The target was the MalT-like TPR region domain-containing protein from Burkholderia ubonensis.

Target sequence: MRLCLQRGWLERAKETAAGLAALMPEQPPAPMGSFLETWASWCEVQARLDIATGRSDRAAERLDELKHTFARAGMKYLEARTSLLRALALEQANAHEAASAALEDALRYAQSNGMISSFVDEGEPSLRLLTRWTRDTPDRASIQRAFVDLTCSPRLVR

Starting minibinder sequence: SEEEKELEKEIEERIKRLRKIIKFLKKLDDESADELEKQLEKIQKMFKKKFNLEDILEELRKLLIKILRAFARYLEERAEEEEEEN

Computed backbone of the complex, before any changes:
């Protein structure tokens, strides 16, 4: 990652996160009810900031905790979405086997429930991860491959 | 009561902090920040009109969630743009 004038957005993002941190409880709230939404949204912010600053291992750890919280709450869609973001963090950290495992967790839910928008919303990082995964696992994931092909082919032309 | 005065002080501090955060969000994502600012002004009016303090705290919590979600979207979009440069 290079330092340039565009790094100014990262400095402002860090200032915003510091201001938000002062509003968060020192301990995570119980993962139920209204406190879950606040805590989960904060965890996502922290994870995306960690990704942007090259601390992708830390991001993956936060997202693992968030994923388990959603799993305990029975929120399968959010669990799968979190697993996708965790896969992207692990891929950035060059932990490719772990990234593939996390991606496959998300794909298990997506193939049965139509989670296409989550992959589209993540943009180029998700397409690069899917492309590498497809190349590396041609025989193992035929059903997941069909879902990936349906999701990715029109968007890969761009 | 003493408890009520402490709660009012907490609400005032949260409003101050949220206003600063919304000002920073204007620098990052100007489209969402105007709506968030309007919502904060509504909450401040409720507070000055002596609305139930727990209702005000709930509205502040809802606004905080909206702020966090807007910020997460911004970070996602900036990460995508940064990759296009590389």
């Amino acid at each position: 990652m290079r330092l340039c004038l565009q790094r100014g957005w990262l400095e402002r993002a860090k200032e915003t996160a510091a201001g938000l941190a002062a509003l968060m409880p020192e301990q995570p709230p119980a993962p139920m009810g209204s406190f879950l939404e606040t805590w989960a949204s904060w965890c996502e912010v922290q994870a995306r900031l960690d990704i942007a600053t090259g601390r992708s291992d830390r991001a993956a750890e936060r997202l693992d905790e968030l994923k388990h919280t959603f799993a305990r709450a029975g929120m399968k869609y959010l669990e799968a979405r979190t697993s996708l973001l965790r896969a992207l963090a692990l891929e950035q950290a060059n932990a490719h086997e772990a990234a593939s495992a996390a991606l496959e967790d998300a794909l298990r839910y997506a193939q049965s429930n139509g989670m296409i928008s989550s992959f589209v919303d993540e943009g180029e990082p998700s397409l690069r991860l899917l492309t590498r995964w497809t190349r590396d696992t041609p025989d193992r994931a035929s059903i997941q491959r069909a879902f990936v092909d349906l999701t990715c082919s029109p968007r890969l032309v761009r | 009561s003493e408890e009520e005065k402490e709660l009012e002080k907490e609400i005032e501090e949260r409003i101050k902090r949220l206003r600063k955060i919304i000002k920073f969000l204007k620098k990052l994502d100007d489209e969402s920040a105007d709506e968030l600012e309007k919502q904060l002004e509504k909450i401040q009016k409720m507070f000055k009109k002596k609305f139930n303090l727990e209702d005000i705290l709930e509205e502040l919590r809802k606004l905080l969630i909206k702020i966090l979600r807007a910020f997460a979207r911004y970070l996602e979009e900036r990460a995508e743009e940064e990759e296009e440069e590389n």

All structures and changes in binding were computational predictions, and none was confirmed by measurement.

For the first trial's variant, with Arg14→Trp, Lys27→Val and Glu83→Asn in the binder, predicted binding deteriorated. Glu83, on helix 3, had formed a salt bridge with target Arg128 and rested against Pro125, whereas asparagine only grazed them. On helix 1, Val27 settled against target Arg12 and Trp14 found no lasting partner. The loss could not be assigned to any single replacement, and the starting design remained the current lead.

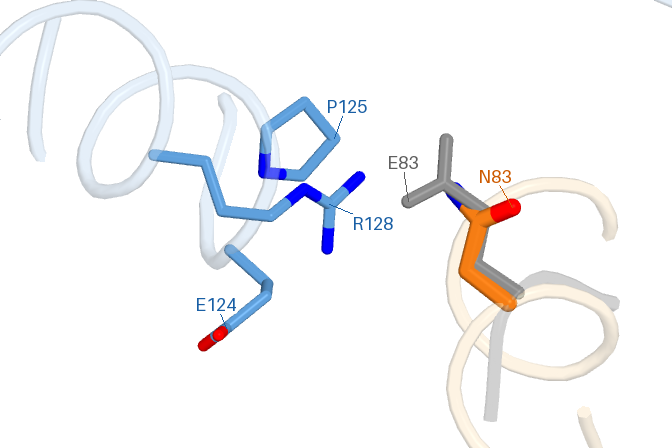
Glu83→Asn beside target Glu124, Pro125 and Arg128, with the old side chain gray, the new one orange and target residues blue. In every panel, a dashed line is a polar contact in that particular model; only those that persist from model to model count as bonds in the text.

With Tyr74→Phe and Glu80→Gln installed, the design was predicted to be a superior binder, and it became the current lead. The ring at binder position 74 lay against target Trp9 with or without its hydroxyl. Glu80 had hardly reached the target, but Gln80 hydrogen-bonded to the backbone of target Asp121 and leaned on Glu122. Target Trp9 also gained contact with binder Leu28 and lost a hydrogen bond to binder Glu82. A neutral amide plausibly suited the acidic stretch better than a carboxylate, although neither replacement was tested alone.

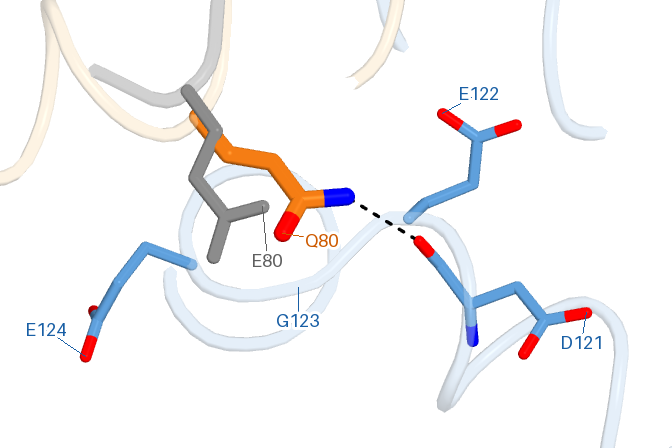
Glu80→Gln with target Asp121, Glu122, Gly123 and Glu124.

If Arg17→Trp, Ile21→Phe and Leu25→Gly were made, the binder was expected to bind far worse than the current lead, and they were dropped. All three helix 1 positions lost contact: 17 loosened from target Leu23, 21 kept Leu20 but left Gly19, and 25 let go of Thr16. Binder Leu68 also parted from target Leu20. Bulky rings may have shifted the helix, and glycine may have destabilized it.

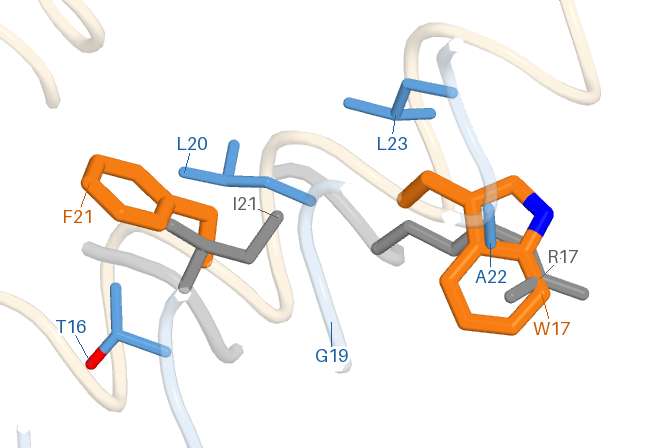
Ile21→Phe and Arg17→Trp near target Gly19, Leu20 and Leu23.

Should Leu68→Ile be made, the prediction was that recognition would deteriorate sharply, so leucine stayed. Leu68 had reached from helix 3 into a largely hydrophobic pocket of target Leu20, Met24, Ser41, Trp42 and Val45. With isoleucine, the binder could not be placed reliably. Because the two residues are isomers, this pointed to shape: branching next to the backbone probably fitted the pocket poorly.

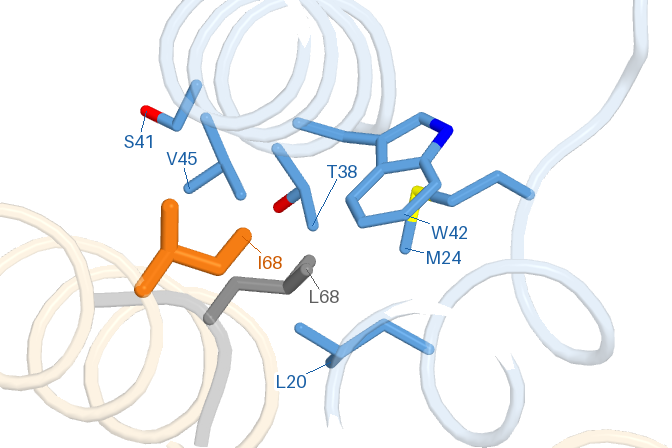
Leu68→Ile among target Leu20, Met24, Ser41, Trp42 and Val45.

Judged against the current lead, Arg69→Asn conferred essentially no change in computed binding and was not kept. Arginine had made a salt bridge with target Glu37, while the shorter asparagine hydrogen-bonded to target Ser41. Either the new bond compensated or the salt bridge had contributed little.

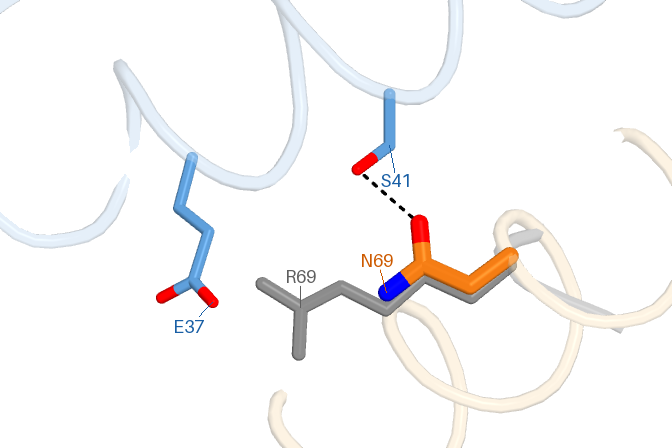
Arg69→Asn with target Glu37 and Ser41.

In the Ile21→Leu variant, modelled recognition was poorer, and isoleucine was retained. Both side chains covered target Gly19 and Leu20, but the binder's neighboring Leu18 lost its hold on target Leu23. The shape of Ile21 may therefore have helped seat the surrounding part of helix 1.

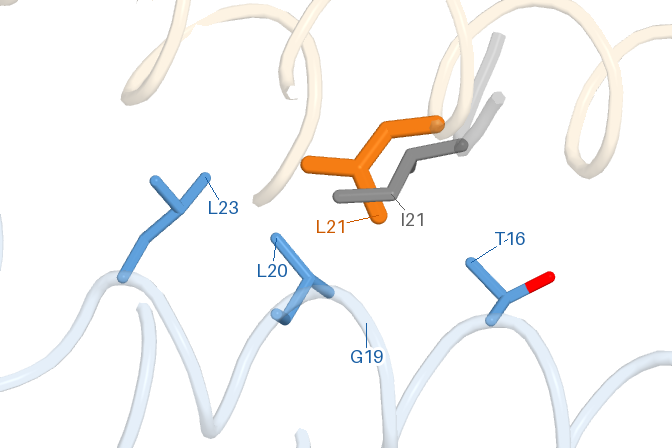
Ile21→Leu facing target Thr16, Gly19, Leu20 and Leu23.

For the variant combining Leu18→Pro, Leu64→Gln and Ile65→Thr, predicted binding deteriorated greatly, and the current lead stood. Both leucines had touched target Leu23, with Leu64 also reaching Met24, while Ile65 had lain against target Glu37 and Thr38. No trustworthy arrangement of the new complex emerged. Proline within a helix and a polar glutamine against a hydrophobic patch were both plausible causes, but the trial did not separate the replacements.

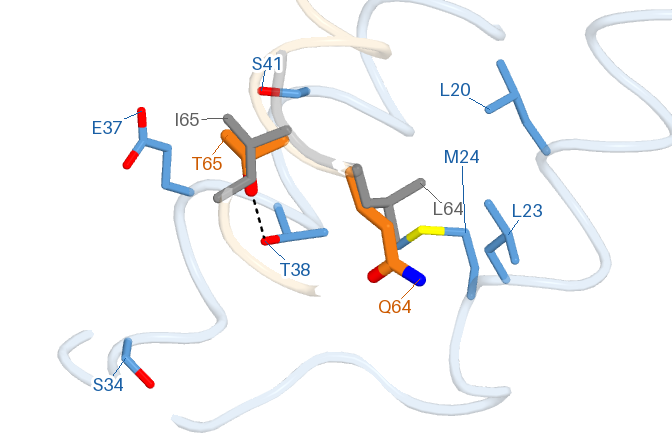
Ile65→Thr and Leu64→Gln near target Leu23, Met24, Glu37 and Thr38.

With Ile21→Leu, Leu75→Val and Arg78→Ala installed, the design was computed to be a far inferior binder and was set aside. Its position on the target was uncertain. Leu75 had nestled against target Arg48 and Leu49, and Arg78 against Trp9. Since Ile21→Leu alone had cost less, shortening one or both of these helix 3 side chains probably added to the damage.

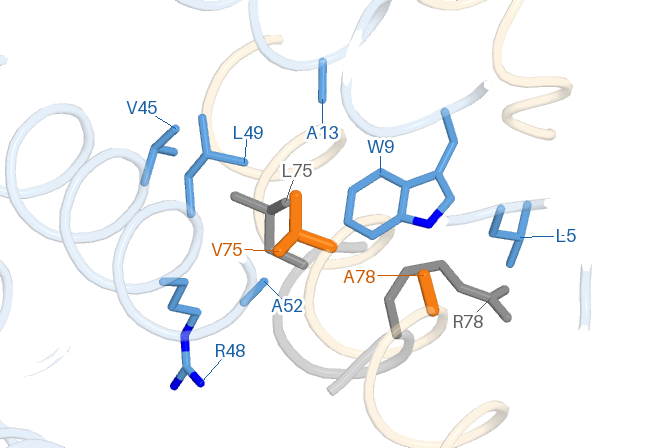
Leu75→Val and Arg78→Ala with target Trp9, Val45, Arg48 and Leu49.

If Phe24→Leu was made, the binder was predicted to bind better, and this variant became the current lead. Leucine met target Glu15 and Thr16 from helix 1 just as phenylalanine had, so the contacts did not explain the gain. This rather polar surface may simply have accommodated a slimmer side chain more easily than a ring.

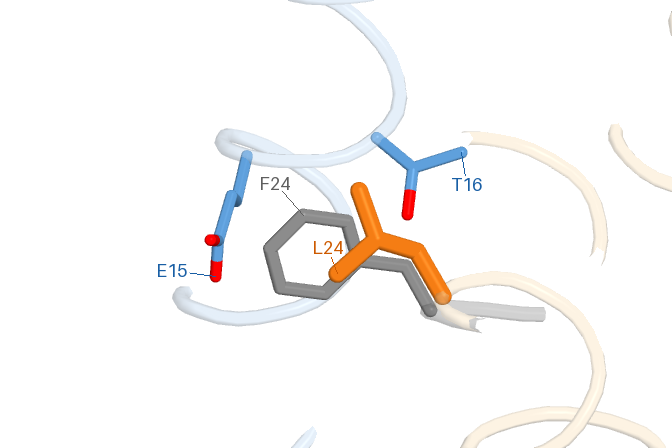
Phe24→Leu beside target Glu15 and Thr16.

Should Arg61→Tyr and Glu76→Lys be made, recognition was expected to continue about unaltered, and neither was adopted. Tyr61 gave up arginine's contact with target Ser34. Glu76 had hydrogen-bonded to the backbone of target Glu122 while sitting near its negative charge. Lysine lost that bond and sat near the positive target Arg48, so reversing the charge may have traded one repulsion for another.

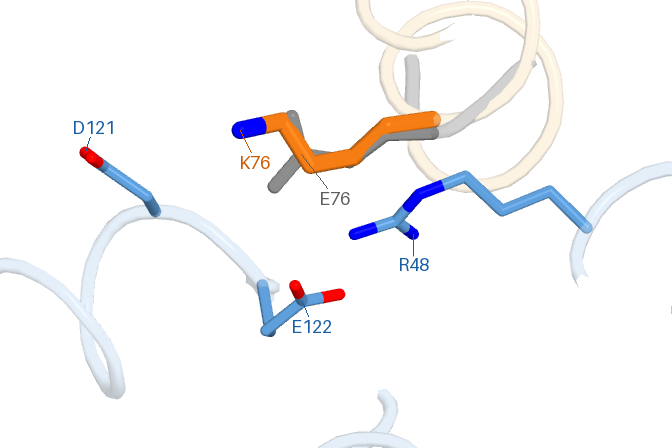
Glu76→Lys with target Arg48, Asp121 and Glu122.

Judged against the current lead, Leu25→Met, Glu76→Gln and Glu83→Ala together conferred improved predicted binding, and all were carried forward. Met25 rested more fully on target Thr16. Gln76 stayed against target Arg48 and hydrogen-bonded to Glu122 and the Asp121 backbone, without a clash of like charges. Ala83 lost the salt bridge to target Arg128 but bonded to it through its own backbone, still touching Glu124 and Pro125. Relief of repulsion at position 76 was a reasonable explanation, though it was not isolated.

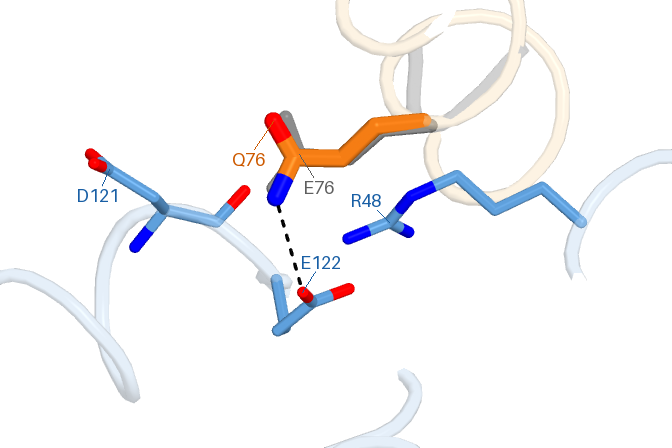
Glu76→Gln with target Arg48, Asp121 and Glu122.

In the Leu24→Lys variant, modelled recognition was intact but no better, so Leu24 stayed. Lysine kept the contact with target Thr16 and lost that with Glu15, while binder Leu28 slipped off target Trp9. Lysine's aliphatic stem may have stood in adequately for leucine.

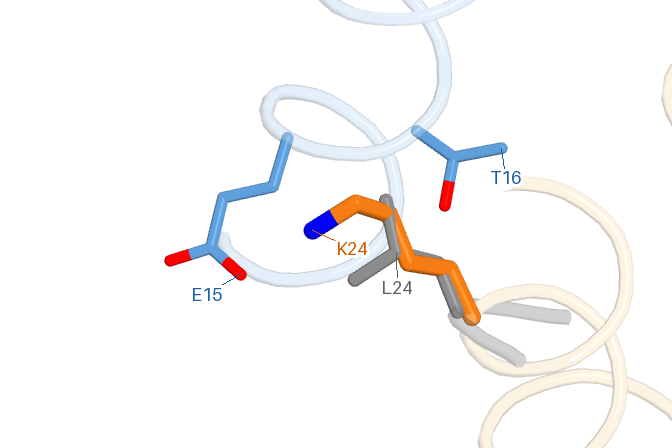
Leu24→Lys beside target Glu15 and Thr16.

For the variant with Leu68→Phe, Phe71→Lys and Gln80→Met, computed binding deteriorated, and the current lead was kept. Phe68 touched the same pocket residues as leucine. Phe71 had spanned target Ala13, Thr16, Ala17, Leu20 and Val45, whereas lysine lost Ala17 and Leu20 and added a hydrogen bond to Thr16. Met80 lacked glutamine's bond to the target Asp121 backbone. That missing bond, a charge on a mostly nonpolar surface, or crowding at position 68 could each have contributed.

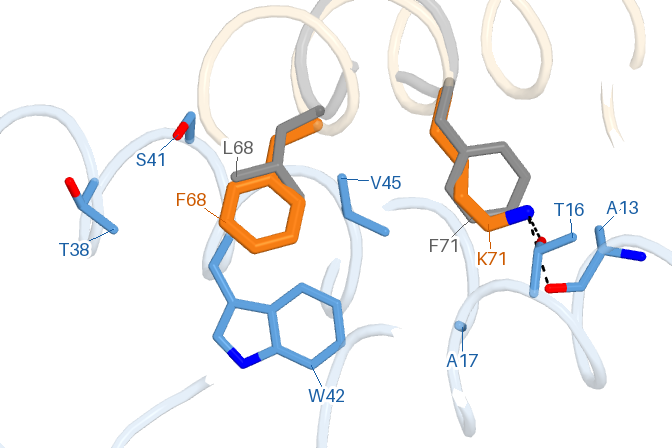
Leu68→Phe and Phe71→Lys among target Ala13, Thr16, Ala17, Trp42 and Val45.

With Leu64→Val and Ile65→Thr installed, the design was predicted to be a roughly equivalent binder and was not taken further. Val64 only brushed target Leu23 and Met24, but Thr65 stayed against target Glu37 and hydrogen-bonded to Thr38. Binder Arg61 also bonded to Thr38, and binder Ile67 reached target Leu20, perhaps compensating. This suggested that the earlier large loss involving Thr65 owed more to Pro18 or Gln64.

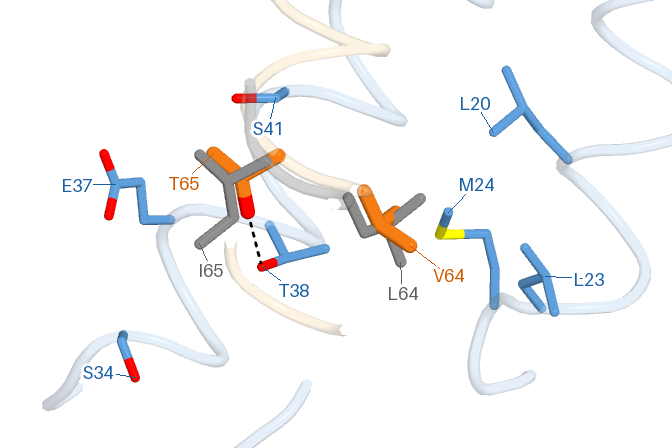
Ile65→Thr and Leu64→Val near target Leu23, Met24, Glu37 and Thr38.

If Leu28→Val, Gln80→Arg and Ala83→Trp were made, the binder was expected to bind worse, and they were discarded. The shorter Val28 kept target Arg12 but lost Trp9. Arg80 hydrogen-bonded to the target backbone at Arg158 instead of Asp121, and Trp83 exchanged the backbone bond to target Arg128 for a bond to Glu124, leaving Pro125. The new interactions apparently did not repay those lost, though no one replacement could be blamed.

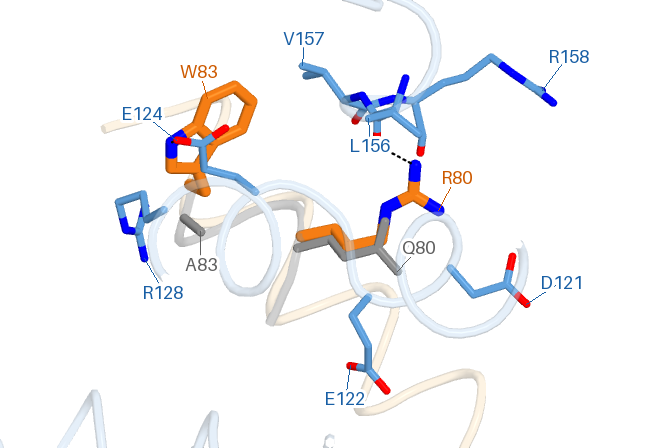
Gln80→Arg and Ala83→Trp with target Asp121, Glu124, Arg128 and Arg158.

Should Glu84→Ser be made, recognition was predicted to remain much the same, and glutamate stayed. Glu84, near the end of helix 3, had lain against target Glu124, while serine merely skimmed it and Arg128. This peripheral contact seemed to matter little.

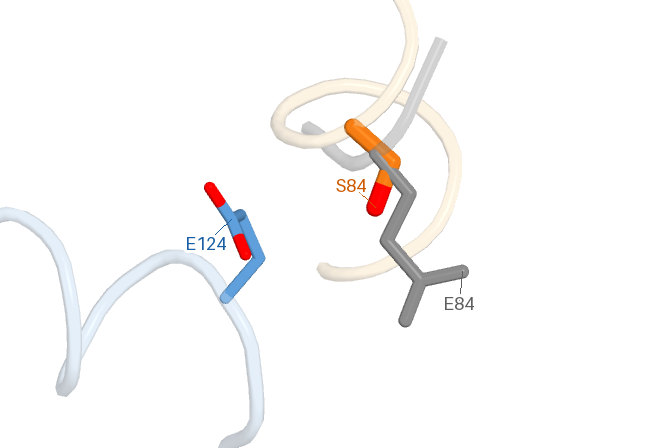
Glu84→Ser beside target Glu124.

Judged against the current lead, the reversion Met25→Leu conferred no clear change in modelled binding, and methionine was retained. Leucine made only faint contact with target Thr16, at no evident cost. The earlier joint gain therefore probably came from Gln76, Ala83 or both.

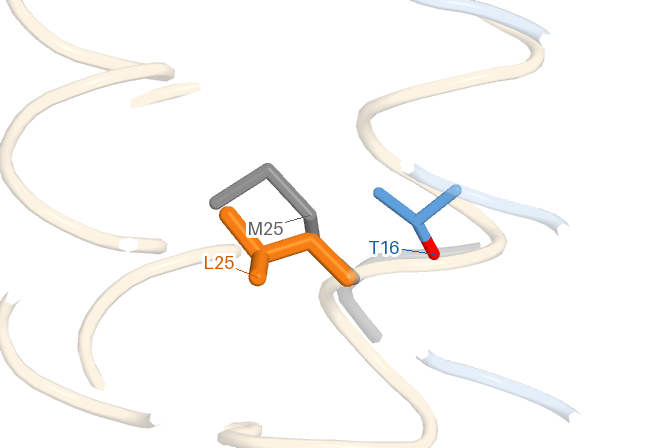
Met25→Leu beside target Thr16.

The best design overall carried Phe24→Leu, Leu25→Met, Tyr74→Phe, Glu76→Gln, Glu80→Gln and Glu83→Ala. It was predicted to bind far better than the starting design, with a confidently modelled interface.

Final sequence: SEEEKELEKEIEERIKRLRKIIKLMKKLDDESADELEKQLEKIQKMFKKKFNLEDILEELRKLLIKILRAFARFLQERAQEEAEEN

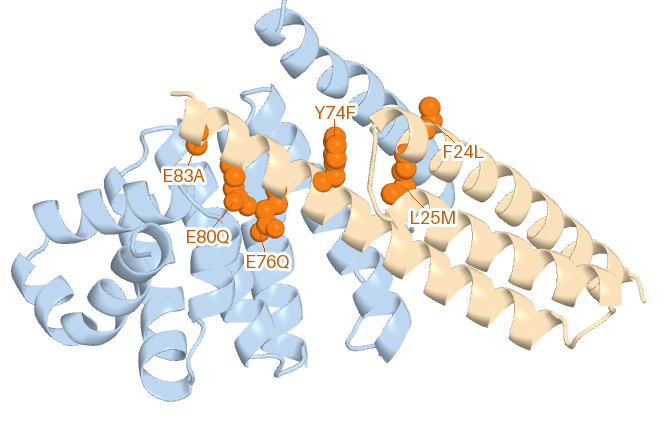
The whole final complex, with the target pale blue, the binder pale orange and side chains that differ from the start as orange spheres.

The predictions favored a binder that laid a well-fitted hydrophobic face, formed by helices 1 and 3, across the target's helices. Shape mattered at binder positions 68 and 21, which preferred leucine and isoleucine respectively over their isomers. Leu18, Leu28, Phe71 and Leu75 extended that face, although the evidence for them came from combined replacements. Position 24 did better with leucine than phenylalanine and also accepted lysine. Near the target's acidic Asp121 and Glu122, the favored designs had neutral, hydrogen-bonding glutamines at 76 and 80, alongside phenylalanine at 74 and a small alanine at 83. Positions 61, 64, 65, 69 and 84 tolerated some change, and 25 took leucine or methionine. The combined trials argued, less directly, against proline, glycine or added bulky rings on the contact face of helix 1, polar or charged residues at 64 and 71, shortened side chains at 75 and 78, and either charge at 76.